Design review of a minibinder against a bacterial PIN domain-containing protein

The target was a bacterial PIN domain-containing protein: MSANGLLIDTHVLLWELMDSPRLSPDHRRALDSDVPKFVSAATIWEIAIKSAIGKLRMPNRLLEVLAESDIEGLLIRAEHAMQCALLPRHHGDPFDRMLIAQARLEGLTILTIDRAFRDYDVAVV

The starting design was a 66-residue minibinder: MSEEEEARAVLAFMLETLEEYLRRGEIDEETYRKFVAIAREGVKGEGISLEDLRAIFEKFASQDFR

A model of the two together, with the target as the first chain:
């Protein structure tokens, strides 16, 4: 597990915030630890889009709940966006590529259930 | 990297996500244009913050999108 902290993907984030039993034991142990925890602005953007088109049910007061949590926001910076554009397109999801770029540049471990992240050189739980 | 270049890079990523959704047929042209306008309003130099996205998110919640 990376010493710099955790970067939480969309599903893991929503399950944590809803206290869902779908959250895996490994992810729960990571989230219960004292390491810094981050959610990307890219993930919030993804949630907003998917909610607006009916693909995701938005939790009530998502940003307020995040502000009250120990999960910190991670900005999208130009460096992240440029590295994202250079990543191999093993699949076409730009949100996943952004998380990979941020995790590599910031030294973070991604919490996700999506095995596609393992096709990249990045720490995954 | 200058603040202007940083804002352009972040916006390019956001537009790429919307273009991908348009290409997949997940959103129509009208919805795409609305989201593009919202993205352009939300991007600031040095990147995009959760507070910037809060403003974007509140716009989505007040509109009927497809």

All structures and outcomes described here were predicted by computation, and none was measured.

With phenylalanine 65 changed to leucine, the predicted complex seemed about as tightly bound as the starting design, which remained the parent. Neither side chain at this loop position made lasting contact with the target, which probably explains the tolerance. Elsewhere, binder Phe35 lost contact with target Ile49 at no evident cost.

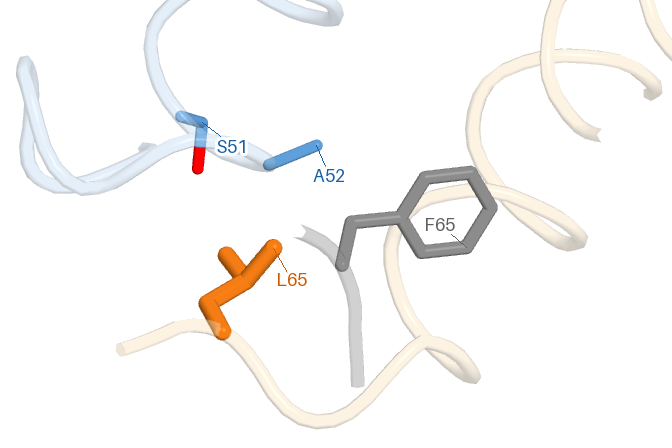
Phenylalanine 65 to leucine near target Ser51 and Ala52, with the old binder laid onto the new pose, the old side chain gray, the new one orange and target residues blue. These views use one predicted model apiece and draw its polar contacts as dashes; the text follows the consensus of the predictions, so the two can differ.

With threonine 17 to alanine, tyrosine 21 to phenylalanine and phenylalanine 60 to leucine in place, the binder was predicted to underperform the parent. In helix 1, Ala17 still lay against target Pro94 and Phe95 but lacked the hydroxyl to hydrogen-bond with target Trp45, while Phe21 kept the tyrosine's contacts. In helix 3, Leu60 touched target Ala48 but no longer Trp45. A weaker grip on that tryptophan is a plausible cause, though no single change could be blamed.

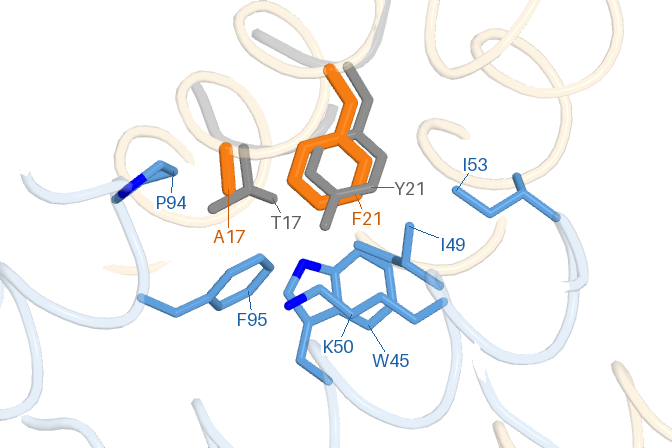
Tyrosine 21 to phenylalanine and threonine 17 to alanine, with target Trp45, Ile49, Lys50, Ile53, Pro94 and Phe95.

With isoleucine 27 changed to tryptophan, the modelled binder held the target less firmly. This loop residue had only grazed target Ile53, and the indole rested against both Ile49 and Ile53. However, binder Phe13 lost target Cys84, binder Phe57 lost target Ala48, and binder Glu16 lost its salt bridge to target Arg97. The bulky ring may have gained its contacts by unsettling the wider fit.

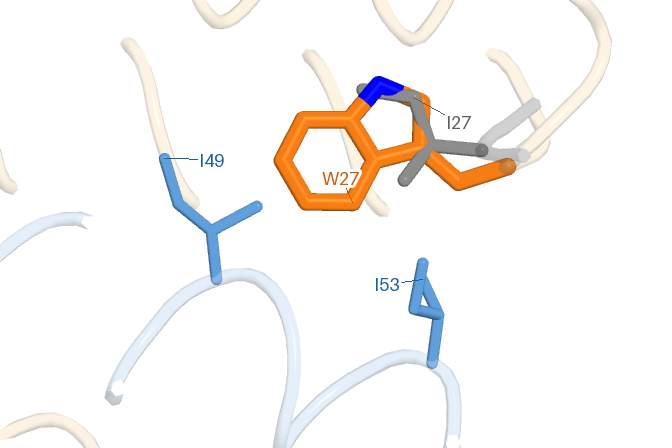
Isoleucine 27 to tryptophan beside target Ile49 and Ile53.

The mutant combining threonine 17 to valine, leucine 18 to isoleucine and arginine 24 to glutamine showed poorer predicted binding. Each change removed something from helix 1: Val17 lost the hydrogen bond to target Trp45, Ile18 kept target Trp45 but lost Ile49, and Gln24 lost the hydrogen bond to the backbone of target Gly92. The salt bridge to target Arg97 also went. Valine is close to threonine in shape, so the hydroxyl again came under suspicion, but its effect was not isolated.

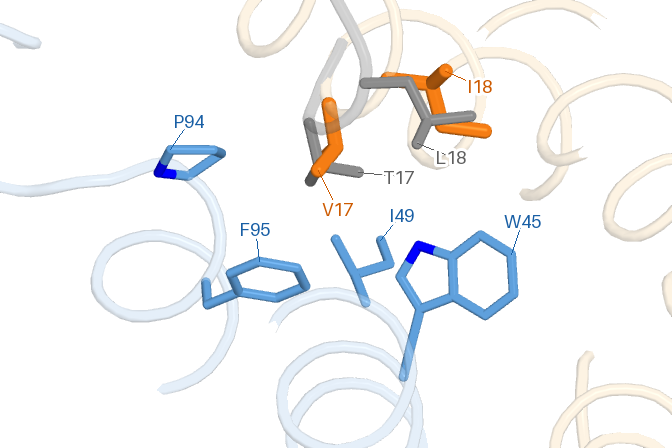
Threonine 17 to valine and leucine 18 to isoleucine, with target Trp45, Ile49, Pro94 and Phe95.

Checked in silico, glutamate 6 to glutamine looked like a wash and was not kept. Both side chains sat against target Ala78 from the start of helix 1, suggesting that this contact did not need a negative charge.

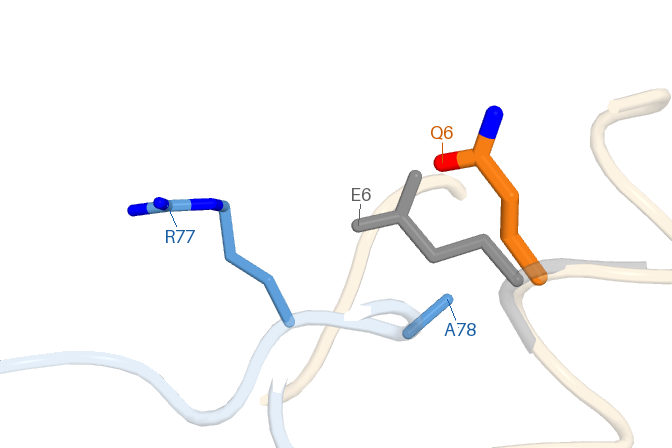
Glutamate 6 to glutamine beside target Arg77 and Ala78.

With arginine 24 changed to valine, the computed complex seemed just as tightly bound, and the parent stayed the same. The hydrogen bond from helix 1 to the backbone of target Gly92 disappeared, while binder Glu16 picked up target Pro94 and binder Phe35 picked up target Ile53. Either the bond was worth little or the new packing made up for it.

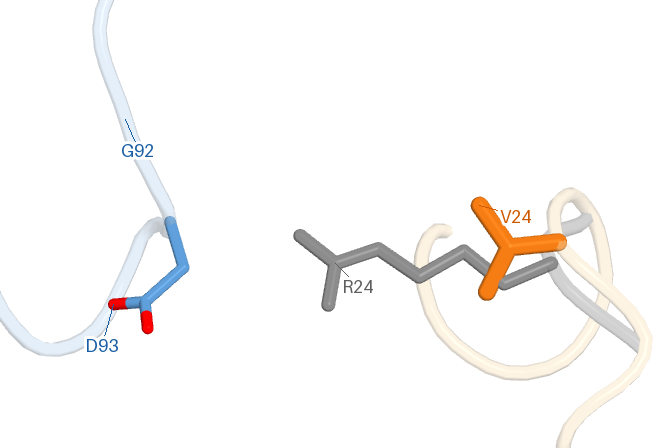
Arginine 24 to valine near target Gly92 and Asp93.

With arginine 54 to methionine in place, the binder was predicted to outbind the parent, and this mutant became the new parent. From helix 3, arginine had touched target Leu63, whereas methionine reached both Leu63 and Ile44. An uncharged, flexible side chain probably suited this hydrophobic patch better. Binder Phe35 also gained target Ala48, while binder Ile56 lost target Trp45.

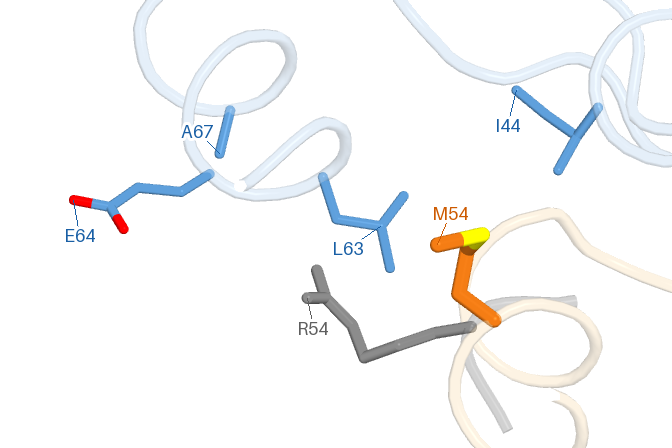
Arginine 54 to methionine, with target Ile44, Leu63, Glu64 and Ala67.

With phenylalanine 60 changed to methionine, the modelled binder held the target less firmly. In the new parent, Phe60 of helix 3 had no persistent contact, yet Met60 touched target Trp45, Ile49 and Ala52. Meanwhile binder Phe35 came away from target Trp45 and Ala48. Methionine may have competed with that ring for the same surface, since its own added contacts did not explain the decline.

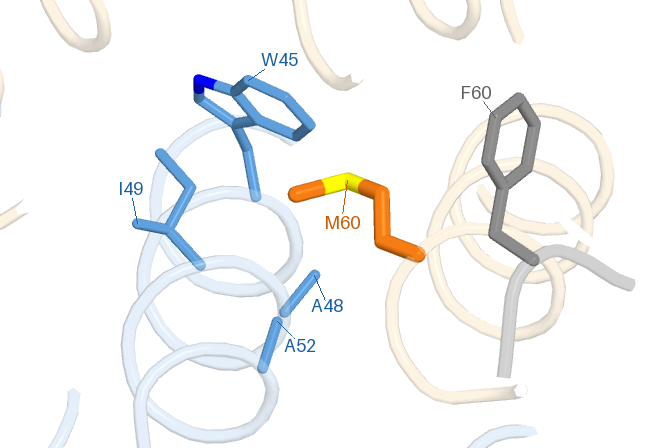
Phenylalanine 60 to methionine near target Trp45, Ala48, Ile49 and Ala52, with the old binder laid onto the new pose.

The phenylalanine 35 to leucine mutant showed poorer predicted binding. From helix 2, the ring had covered target Trp45, Ala48, Ile49 and Ala52, whereas leucine merely brushed Trp45. Binder Ala39 lost that tryptophan too. Leucine was apparently too small to span this nonpolar face of the target helix.

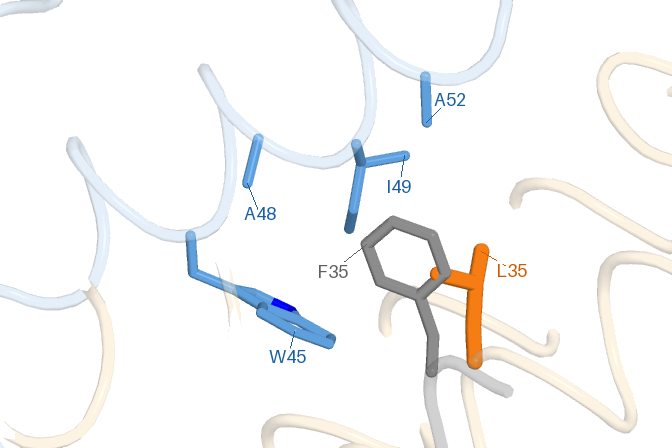
Phenylalanine 35 to leucine, with target Trp45, Ala48, Ile49 and Ala52.

In the computed comparison, leucine 53 to valine looked like a large upgrade, and it joined Met54 in the parent. Both side chains touched target Ile44 and Trp45 from helix 3, so the local contacts did not account for the gain. Farther away, binder Glu16 and Glu20 gained target Pro94 and binder Tyr21 gained target Lys50, although binder Val10 and Phe35 lost some packing. The shorter side chain may have let the helices settle better against the target.

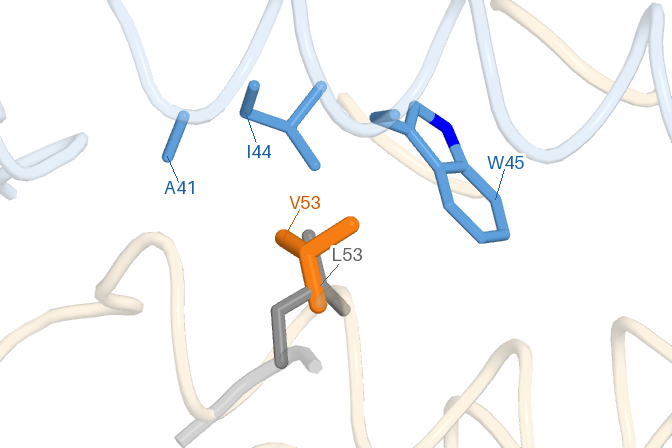
Leucine 53 to valine beside target Ala41, Ile44 and Trp45.

With glutamate 16 changed to glutamine, the predicted complex seemed about as tightly bound, and glutamate was retained. In helix 1 it had formed salt bridges with target Arg89 and Arg97 and leaned on Pro94, and glutamine kept none of these. The parent's salt bridge from binder Arg24 to target Asp93 went as well. Such charge pairs may have contributed little overall, as often happens where water competes for them.

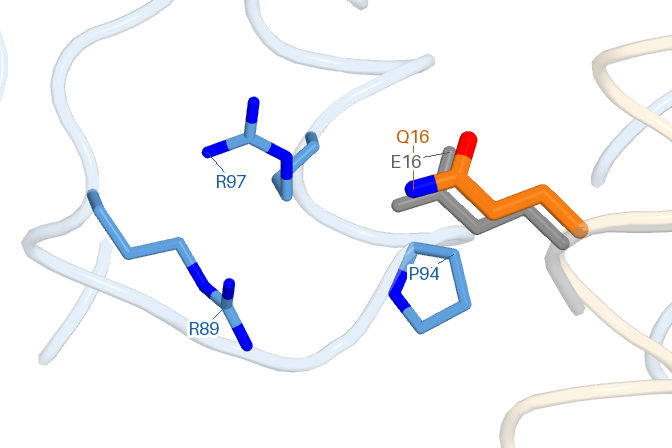
Glutamate 16 to glutamine, with target Arg89, Pro94 and Arg97.

With methionine 14 to aspartate in place, the binder was predicted to fall far short of the parent. This helix 1 position still touched target Trp45, but now put a short, charged side chain where a nonpolar one had been. The cost of stripping water from a carboxylate beside the indole is a likely reason. Binder Phe13 also lost target Ala42, and binder Glu16 lost target Pro94 and Arg97.

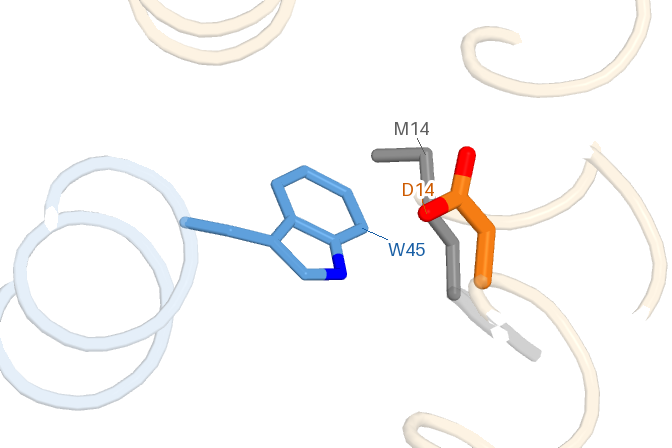
Methionine 14 to aspartate beside target Trp45.

With valine 53 changed to tyrosine, the modelled binder held the target far less firmly. Tyrosine kept target Ile44 and Trp45 and added Ala41 and Ile76, while contacts shifted along the binder's first helix. Valine, leucine and tyrosine thus fared progressively worse as they grew, which suggests a tight space where extra bulk disturbed the binder's seating.

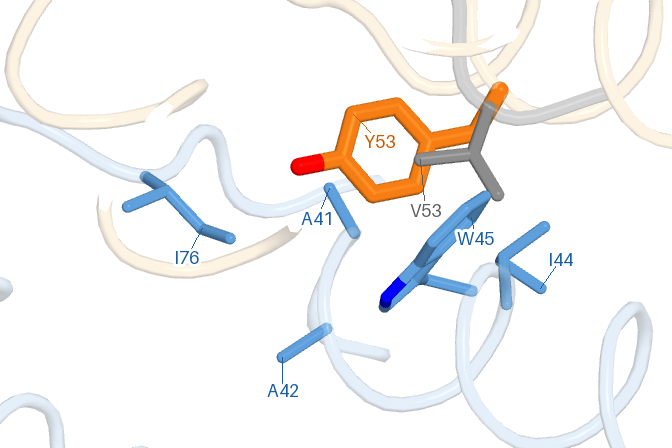
Valine 53 to tyrosine, with target Ala41, Ala42, Ile44, Trp45 and Ile76.

The phenylalanine 57 to threonine mutant showed weaker predicted binding. The ring had extended from helix 3 to target Ala48, Ser51 and Met58. Threonine touched target Trp45 and Ala48 but no longer reached the other two, probably leaving that part of the surface poorly covered.

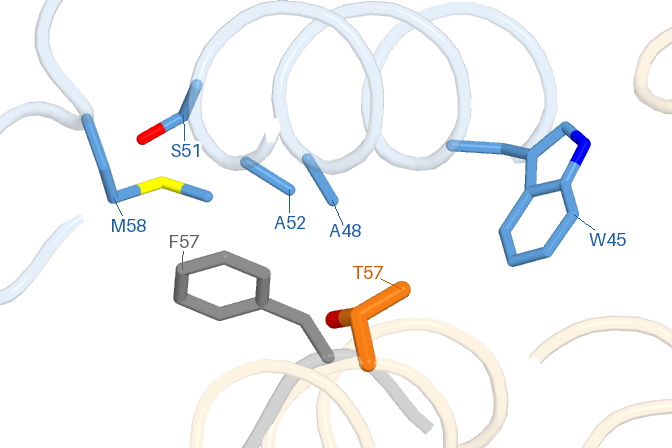
Phenylalanine 57 to threonine, with target Trp45, Ala48, Ser51, Ala52 and Met58.

Checked in silico, methionine 54 to tyrosine looked like an even trade, and methionine stayed. In this parent it lay against target Met58, Leu62 and Leu63, and tyrosine kept all but Leu62. Unlike its neighbour in helix 3, position 54 seemed to have room for a ring, which could supply comparable nonpolar surface.

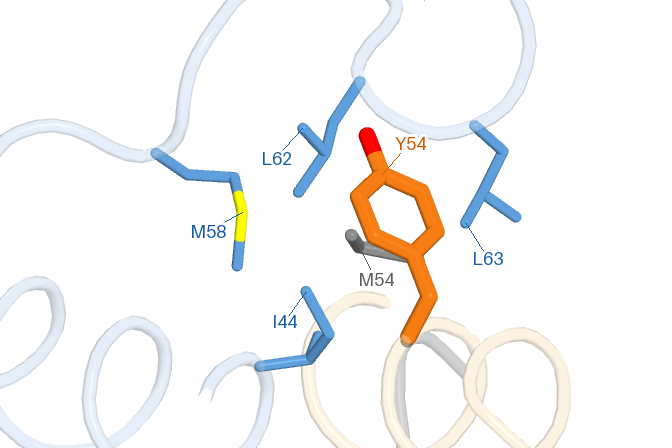
Methionine 54 to tyrosine, with target Ile44, Met58, Leu62 and Leu63.

With glutamate 6 to glutamine, isoleucine 27 to methionine and isoleucine 48 to methionine, the predicted complex seemed more tightly bound, and all three changes were kept. Gln6 still touched target Ala78, and Met27 still touched target Ile53. In the loop before helix 3, Met48 preserved the backbone hydrogen bond to target Ile76 but lost the packing against it. Binder Tyr21 and Arg24 also lost contacts, so the contacts did not explain the gain. Gln6 alone had been neutral in an earlier parent, but neither methionine was tested separately.

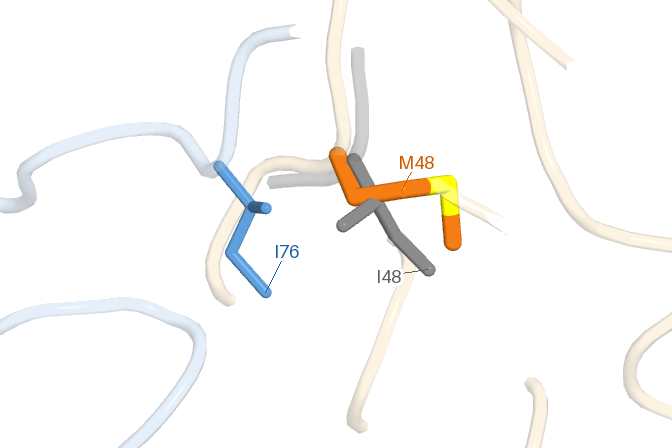
Isoleucine 48 to methionine beside target Ile76.

That mutant was the best design overall and was predicted to bind far better than the start. It carried Gln6, Met27, Met48, Val53 and Met54: MSEEEQARAVLAFMLETLEEYLRRGEMDEETYRKFVAIAREGVKGEGMSLEDVMAIFEKFASQDFR

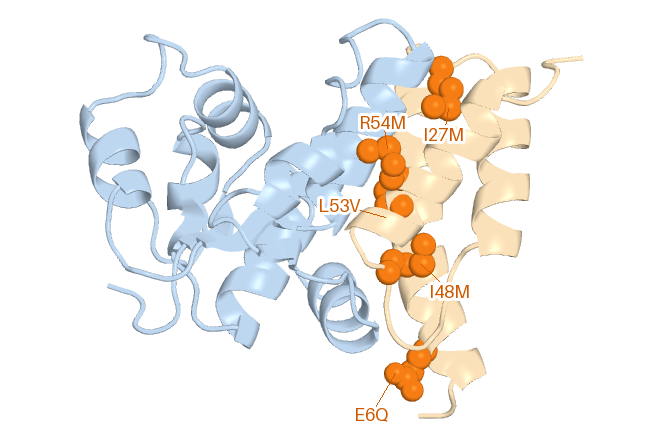
The whole final complex, with the target pale blue, the binder pale orange and the side chains that differ from the start as orange spheres.

The predictions favored a binder that surrounded target Trp45 and its nonpolar neighbours with hydrophobic side chains of well-matched size. In helix 3, that meant a small valine at 53, methionine or tyrosine in place of arginine at 54, and phenylalanine at 57. Binder Met14 and Phe35 covered the same target helix, and binder Thr17 looked worth keeping for its hydrogen bond, although it was only replaced alongside other changes. Binder Phe13, set among target Ala42, Ile76, Cys84, Pro94 and Met98, and the backbone bond from position 48 to target Ile76 were present in both the first and final designs, but their worth was not tested directly.

The predictions tolerated single changes at binder position 65 and removal of the charge at 6, 16 or 24. They disfavored aspartate at 14, tryptophan at 27, bulk at 53, smaller side chains at 35 and 57, and methionine at 60. Several of those side chains touched more of the target than the ones they replaced, so added contact appeared useful only when the rest of the binder could still sit well.